# A minibinder for 5-formyltetrahydrofolate cyclo-ligase

Our target was 5-formyltetrahydrofolate cyclo-ligase from Bacteroidales.

Target sequence: MLKSEIRSEIRLRKRQFTPERLRELSLRIMQRLTEHPRIAAAKTVLMYYSLPDEPDTHDTIDRLASMGKRILLPVVTGEETMILREYYGEKDLQKGSLSIMEPTGEPFTAYEEIDVAVIPGMAFDTNGNRLGRGRGYYDRFLRPLPYIYKIGVCFDFQKLSCIPTDENDVRMQEIL

Starting binder: MTEEQEEIQMAVVDFKDILSEDDDAGFATLKEIAAEISPEFLRAVEEFEEYARSPEGQENRERLRGLAAEHFGPLLEQ

Predicted complex (target, then binder):
């Protein structure tokens, strides 16, 4: 099955749920994430600021930050470039195109300090393979940083038995 | 944002990815989804798809994602 066909199937599955229902499903996922040993022990965590069709991180990033953790969020700065910025609270976000919120502030470049990355995707399989939205931002960013512990997060309907992969795809250590 | 606006936001993000892949099956899926959300949104998707397939849209292929954001943005404003 082609990557594009899998993405289309997942898009249809997501449509079976309202944004509110997806936020409800997110609560258990985020509880498990917050309680995860690698997250509990981490000082610096790469997170994401969720879209409505992703496991909802909005309250979780604030909670983790309030516990003293350094929270980093990605910013797309070109067609294929992703940088990181530190998140200090909702005031650090600005509305971009299509009402998508983006972090502001100075880039974070001390990548060796990142303990764990929490990574969204369109689908994940039982071998830790990840299928993204097709732009390759996470794969290009993470490939030179193999030491970072990578936790894929998704709704149960995004978990598949097998996903086609290529040489440049980055695997997760764990799917939550 | 209203729940309908959130549904449109999700679909438009997918649409931009589908444009990058030039995926006919993806366009058909999105139109099916848009029809379930609202007639106004479906019309907007159909209009942009027609543009994207036109000679002018093909000449502007590298800009289509930006043009899509302009086209769909008004549907997400209060």
């Amino acid at each position: 099955m082609l990557k594009s066909e899998i993405r289309s199937e997942i898009r249809l599955r997501k449509r079976q749920f309202t944004p509110e229902r997806l936020r409800e499903l997110s609560l258990r996922i985020m509880q498990r994430l917050t309680e995860h040993p690698r997250i509990a022990a981490a000082k610096t965590v790469l997170m994401y600021y969720s879209l409505p069709d992703e496991p909802d991180t909005h309250d979780t990033i604030d909670r983790l930050a309030s516990m003293g953790k350094r929270i980093l969020l990605p910013v797309v700065t070109g067609e294929e470039t992703m940088i990181l910025r530190e998140y200090y609270g909702e005031k650090d976000l600005q509305k971009g195109s299509l009402s998508i919120m983006e972090p502001t502030g100075e880039p974070f470049t001390a990548y060796e300090e990142i303990d764990v990355a929490v990574i969204p995707g369109m689908a994940f399989d039982t071998n830790g393979n990840r299928l993204g939205r097709g732009r390759g931002y996470y794969d290009r960013f993470l490939r030179p940083l193999p030491y970072i512990y990578k936790i894929g997060v998704c709704f149960d309907f995004q978990k598949l038995s097998c996903i086609p992969t290529d040489e440049n795809d980055v695997r997760m250590q764990e799917i939550l | 944002m209203t729940e309908e606006q959130e549904e449109i936001q999700m679909a438009v993000v997918d649409f931009k990815d589908i444009l990058s892949e030039d995926d006919d099956a993806g366009f058909a899926t999105l139109k099916e989804i848009a029809a379930e959300i609202s007639p106004e949104f479906l019309r907007a998707v159909e209009e942009f798809e027609e543009y994207a397939r036109s000679p002018e849209g093909q000449e502007n292929r590298e800009r289509l994602r930006g043009l899509a954001a302009e086209h769909f943005g008004p549907l997400l404003e209060q």

All structures and outcomes here were computed, not measured.

## The edges of the interface

We began with M1Q and S20A. The binder's M1 had only grazed target S99, and its S20 target R135. This mutant ranked far worse than its parent, the starting design. It could not be placed reliably, which such faint contacts did not explain.

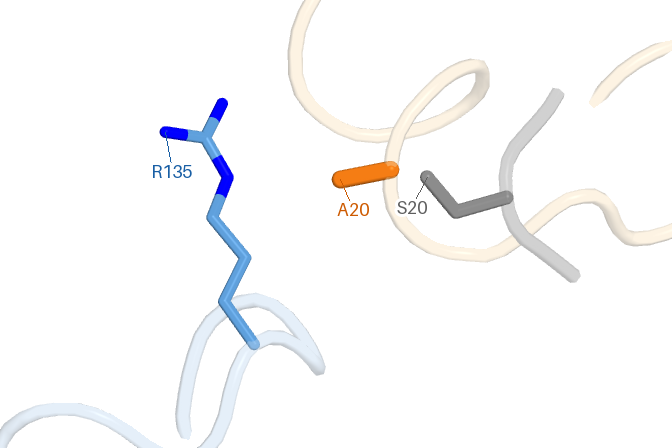
S20A near target R135, with the old side chain gray, the new one orange and target residues blue. The close-ups each come from a single predicted structure, whose polar contacts are dashed; the text counts only contacts that most of the models share.

Next came E6A in helix 1, where the glutamate had rested on target P19 and P52 and paired with R23. It ranked better and became the parent. Alanine kept the P52 contact, so a small nonpolar group probably suited this proline surface, and the salt bridge seemed dispensable.

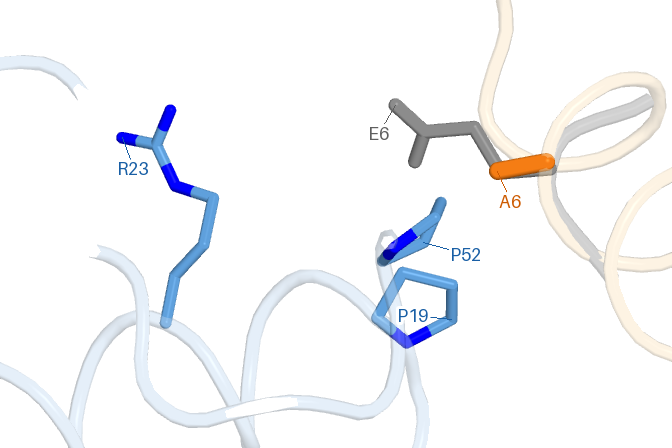
E6A beside target P19, R23 and P52.

E32D shortened a helix 2 side chain that had no lasting target contact. The result ranked far worse. Aspartate found no partner either, but binder M10 came away from target L51, suggesting an indirect effect on packing.

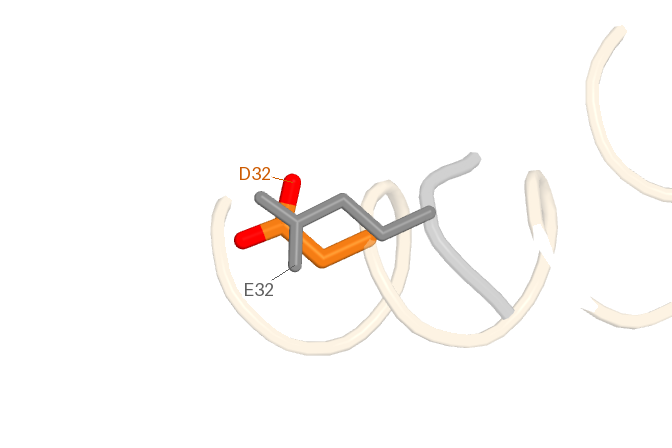
E32D, with no target residue near enough to draw.

D23M changed another helix 2 residue without a steady partner. This one ranked better and was carried forward. Methionine also stayed clear of the target, so contacts offered no explanation, though its greater tendency to form helices may have helped.

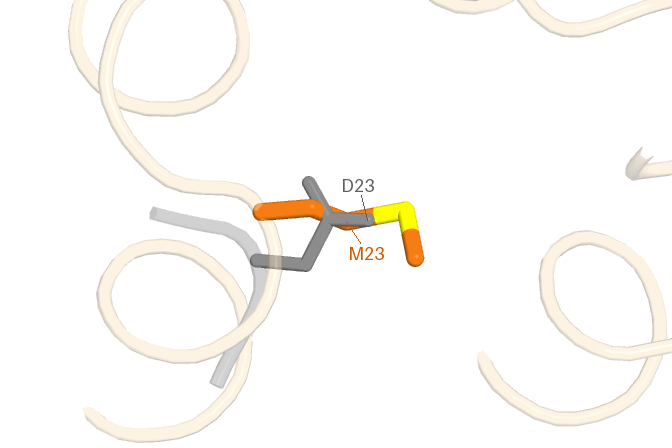
D23M, with no target residue within drawing range.

## Around target L98 and S99

V13F enlarged a valine that had lightly touched target L51, L98, I100 and R133. It ranked far worse, and no dependable binding mode emerged. With those neighbors already close, there was probably no room for a ring.

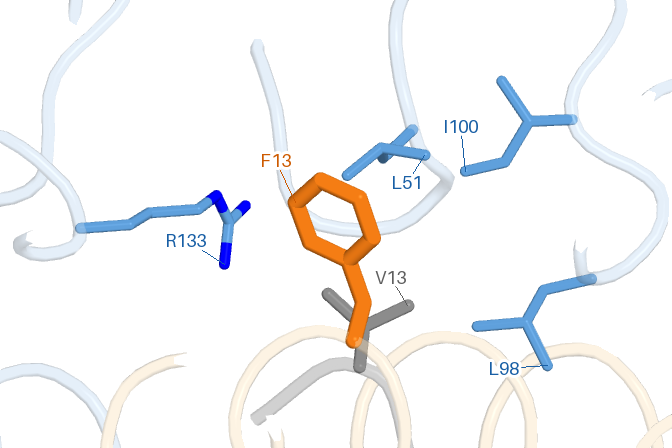
V13F among target L51, L98, I100 and R133.

M1L replaced the terminal methionine that brushed target S99. The ranking was essentially unchanged, and the parent stayed. Leucine brushed S99 too, while binder L76 gained a backbone hydrogen bond to that serine and binder D17 stopped packing against target R133. The terminal side chain seemed to contribute little.

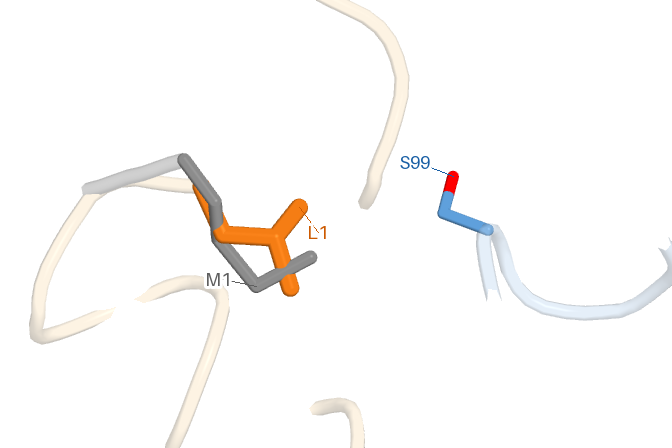
M1L next to target S99.

Then came S20E, E21H and G73W together. The serine had hydrogen-bonded to target R135, the glutamate had paired with R7, and the glycine had skimmed L98. The mutant ranked far worse and had no reliable placement. A lost charge pair or crowding by tryptophan was plausible, but the effects could not be separated.

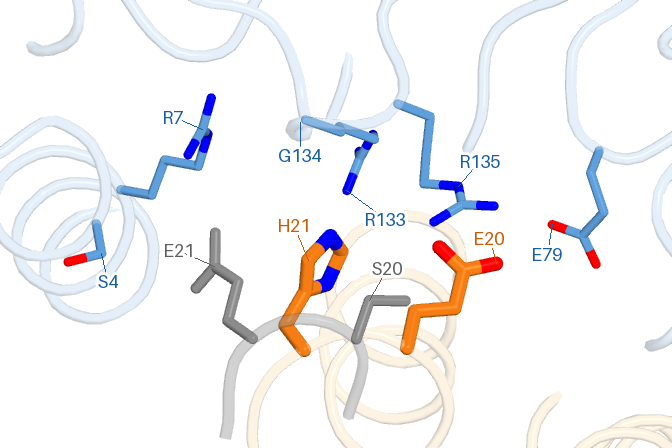
E21H and S20E laid onto the parent's pose, near target S4, R7, R133 and R135.

E7A, V12A and K16Y altered residues that had, respectively, leaned on target P19, leaned on L98, and grazed S97 and L98. This combination ranked far worse, yielding no convincing complex. Trimming the valine may have uncovered L98, although the other mutations could have contributed.

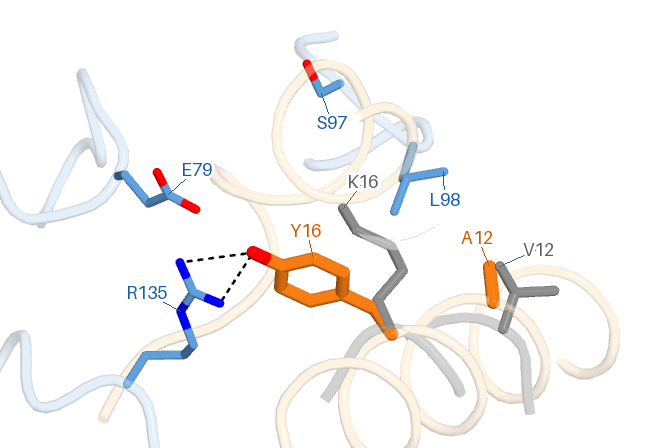
K16Y and V12A near target E79, S97, L98 and R135.

## Where helices 1 and 2 meet the target

S20D and I33R replaced the serine bonded to target R135 and an isoleucine lying against target R15. The pair ranked better, giving us a new parent. D20 had no steady contact in this model, and R33 still lay against R15 despite their like charges. Binder E3 left target P19, but binder E32 gained a salt bridge to R15, which perhaps outweighed the repulsion.

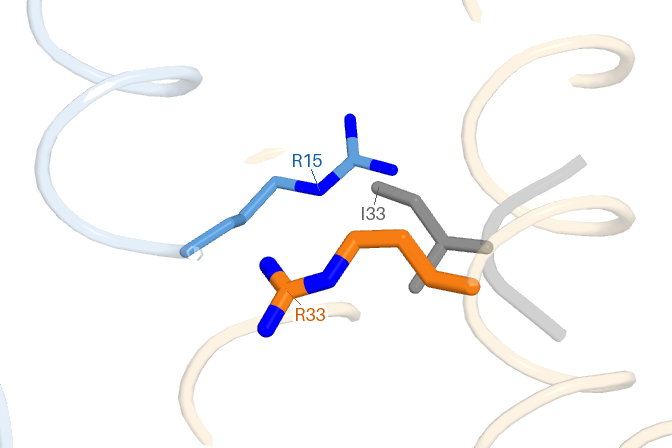
I33R beside target R15.

What about V12K, which put a charge where valine had covered target L98? It ranked far worse, with no trustworthy pose. Because this mutation came alone, it was our clearest evidence that L98 favored a nonpolar partner here. Burying lysine's charge would probably have been costly.

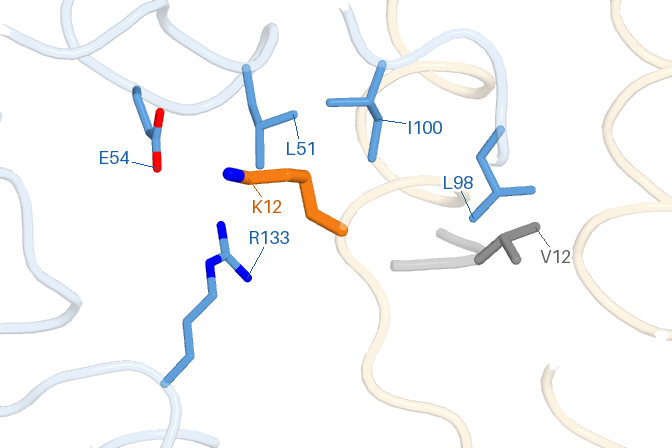
V12K laid onto the parent's pose, near target L51, E54, L98, I100 and R133.

Another mutant combined I18E, E21S and R33Y. In the parent, I18 sat against target R11, E21 just reached S4, and R33 lay along R15. It ranked worse. E18 made a salt bridge with R11 and Y33 kept the packing, while S21 had no steady partner. However, the bridges from binder D17 to target R133 and binder E32 to target R15 disappeared, possibly costing more than was gained.

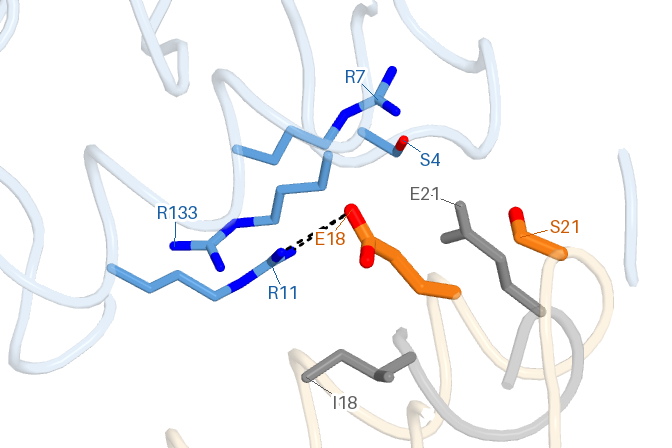
I18E and E21S near target S4, R7, R11 and R133.

E7L, A25E and T29D followed. E7 had rested on target P19, while A25 and T29 had no lasting contacts. The mutant ranked better, and all three mutations were kept. L7 stayed on P19, E25 hydrogen-bonded to target S8, and D29 paired with target R15. Binder E3 regained P19, and binder Q9 and L76 hydrogen-bonded to target S99, though binder D14 lost its bridge to target R11. A leucine against proline and acids facing polar partners all made chemical sense, but none could be credited alone.

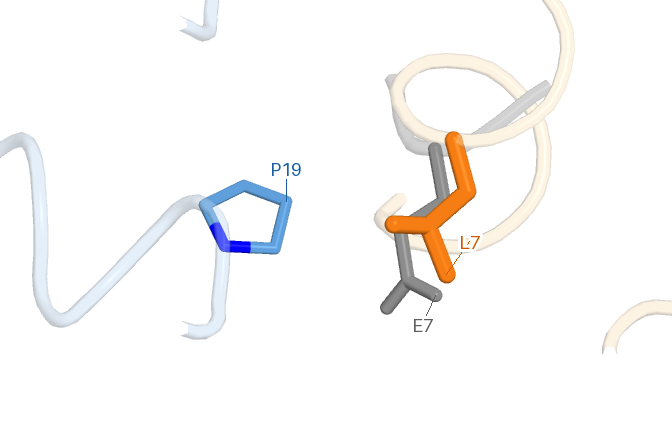
E7L against target P19.

## Target L51, P52 and the nearby arginines

V13Y, D17P and E25D changed the valine close to target L51, L98, I100 and R133, the aspartate packed and paired with R133, and the glutamate bonded to S8. The outcome was a far worse ranking, without a credible pose. Tyrosine may have crowded the site, as suspected for phenylalanine, and proline may have disrupted helix 1.

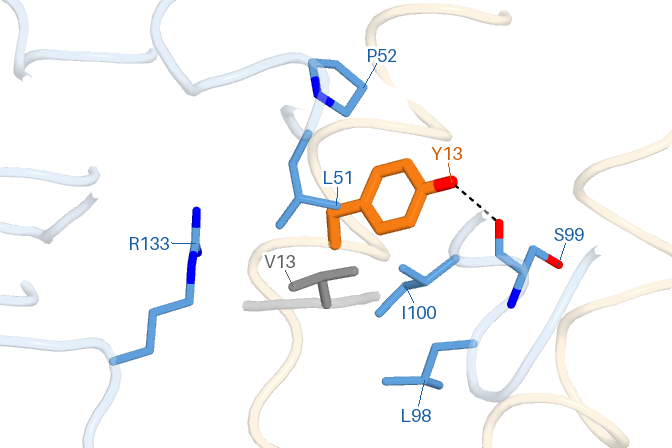
V13Y among target L51, P52, L98, I100 and R133.

We then saw M10L, E21M and E25Q. M10 had spanned target L51, P52 and D53, E21 had touched S4 and paired with R7, and E25 had bonded to S8. This mutant ranked worse. Leucine missed L51, while M21 and Q25 only grazed R7 and S8. Binder Q9 also lost its hold on target P52, S99 and I100. Methionine's reach and the acids' polar bonds may both have mattered.

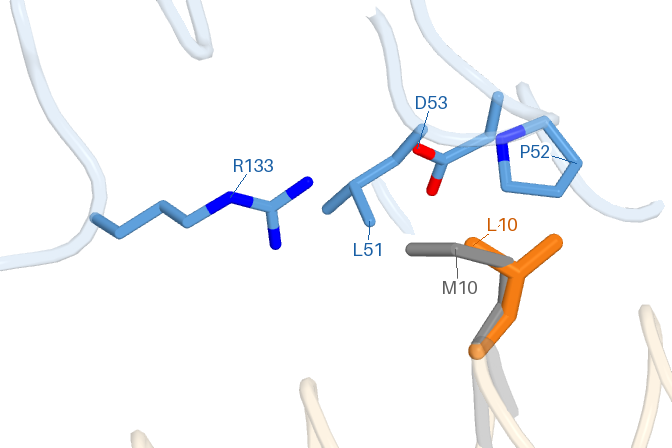
M10L beside target L51, P52, D53 and R133.

D20P removed an aspartate that, in this parent, formed a salt bridge with target R135. It ranked worse. Proline made no steady contact, and binder E21 and E32 lost their bridges to target R7 and R15, suggesting that a distorted helix end had unsettled other contacts.

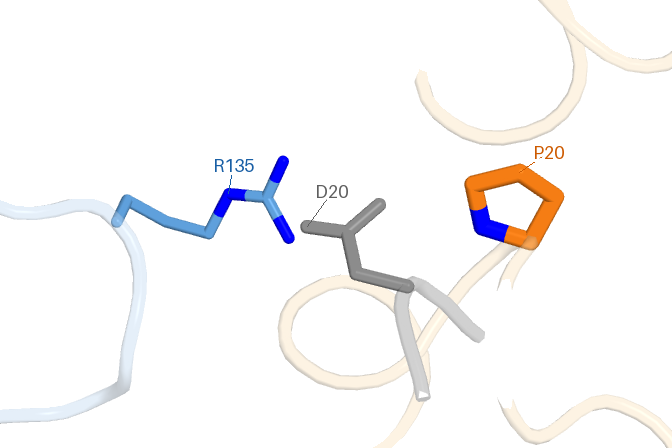
D20P near target R135.

## The target's N-terminal helices and the proline patch

E3I and E36W put hydrophobic groups in place of glutamates, the first resting on target P19 and the second skimming target R15. Together they ranked far worse, and the binder found no reliable position. Losing negative charge near an arginine-rich surface was one possible reason.

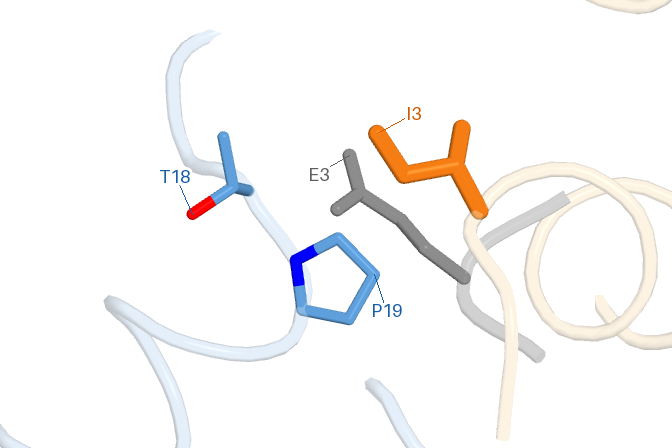
E3I laid onto the parent's pose, beside target T18 and P19.

E21K and E25F replaced the glutamate that met target S4 and R7 and the one bonded to target S8. The mutant ranked far worse than the parent. Lysine now set a positive charge beside R7, phenylalanine hardly reached S8, and binder D17 and E32 lost their salt bridges. Repulsion probably contributed, although the charge reversal was not tested alone.

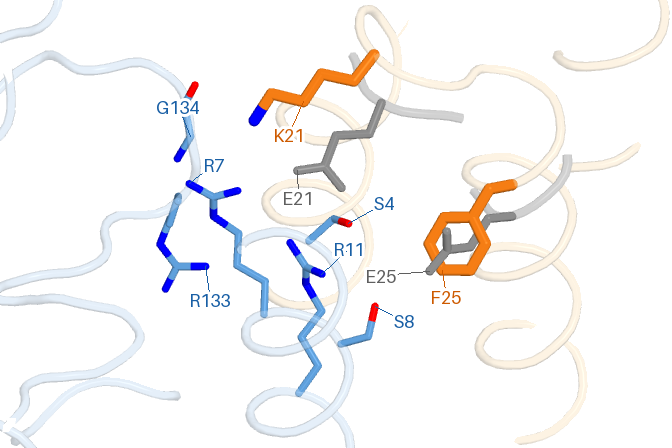
E21K and E25F near target S4, R7, S8, R11 and R133.

A6G, M10A and E32L changed the alanine on target P19 and P52, the methionine across L51, P52 and D53, and the glutamate paired with R15. This set ranked far worse. Glycine scarcely met P52, A10 kept only D53, and L32 had no steady partner. Binder V13 settled onto target L51, but binder Q9 left P52 and I100. Thinner packing, a more flexible helix and the missing salt bridge could each have played a part.

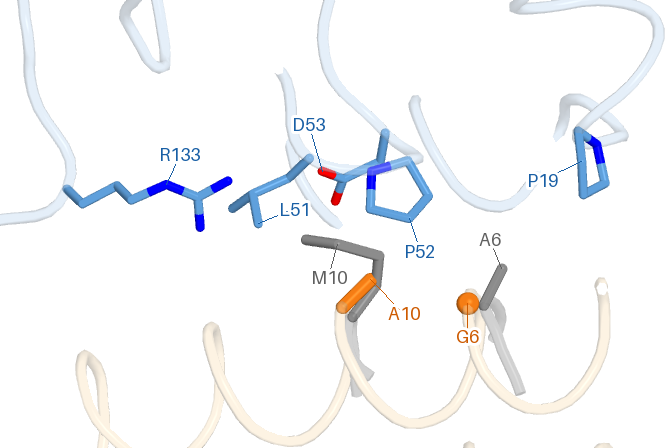
M10A and A6G near target P19, L51, P52, D53 and R133.

## The whole interface

The best design was the parent that emerged from E7L, A25E and T29D, which also carried E6A, D23M, S20D and I33R. It ranked far better than the start, and its interface was predicted with confidence.

Final binder: MTEEQALIQMAVVDFKDILDEDMDEGFADLKERAAEISPEFLRAVEEFEEYARSPEGQENRERLRGLAAEHFGPLLEQ

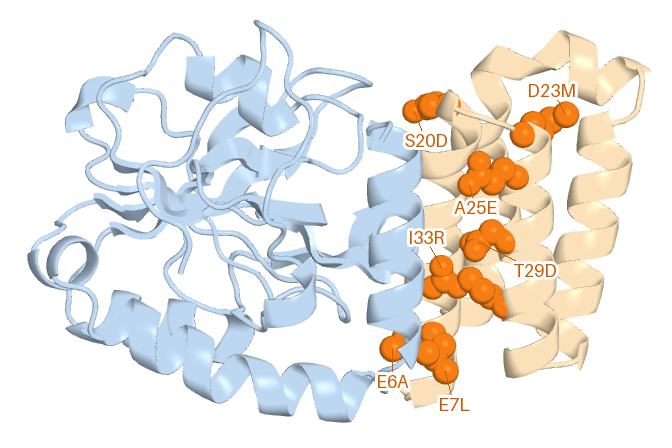
The final complex, with the target pale blue, the binder pale orange and side chains that differ from the start as orange spheres.

So what did this target want? The predictions favored closely fitted nonpolar side chains on helix 1: a small A6 and an aliphatic L7 against the target's prolines, a long M10 across L51, P52 and D53, and V12 on L98, joined by A69 and L76 from helix 4. Among them, the binder's polar Q9 hydrogen-bonded to the target backbone at L98 and S99.

Beside that patch, they favored acids facing the target's arginines: binder D14 and D17 at R133, D20 at R135, E21 at R7, and D29 and E32 at R15, with E25 bonded to target S8. Many of these roles rested on modelled contacts or combined mutations alone.

The clearest things to avoid were lysine at binder position 12, an aromatic ring at 13, proline at 20 and a shorter acid at 32. With less certainty, the predictions also disfavored shortening M10 or giving up the acids at 21 and 25.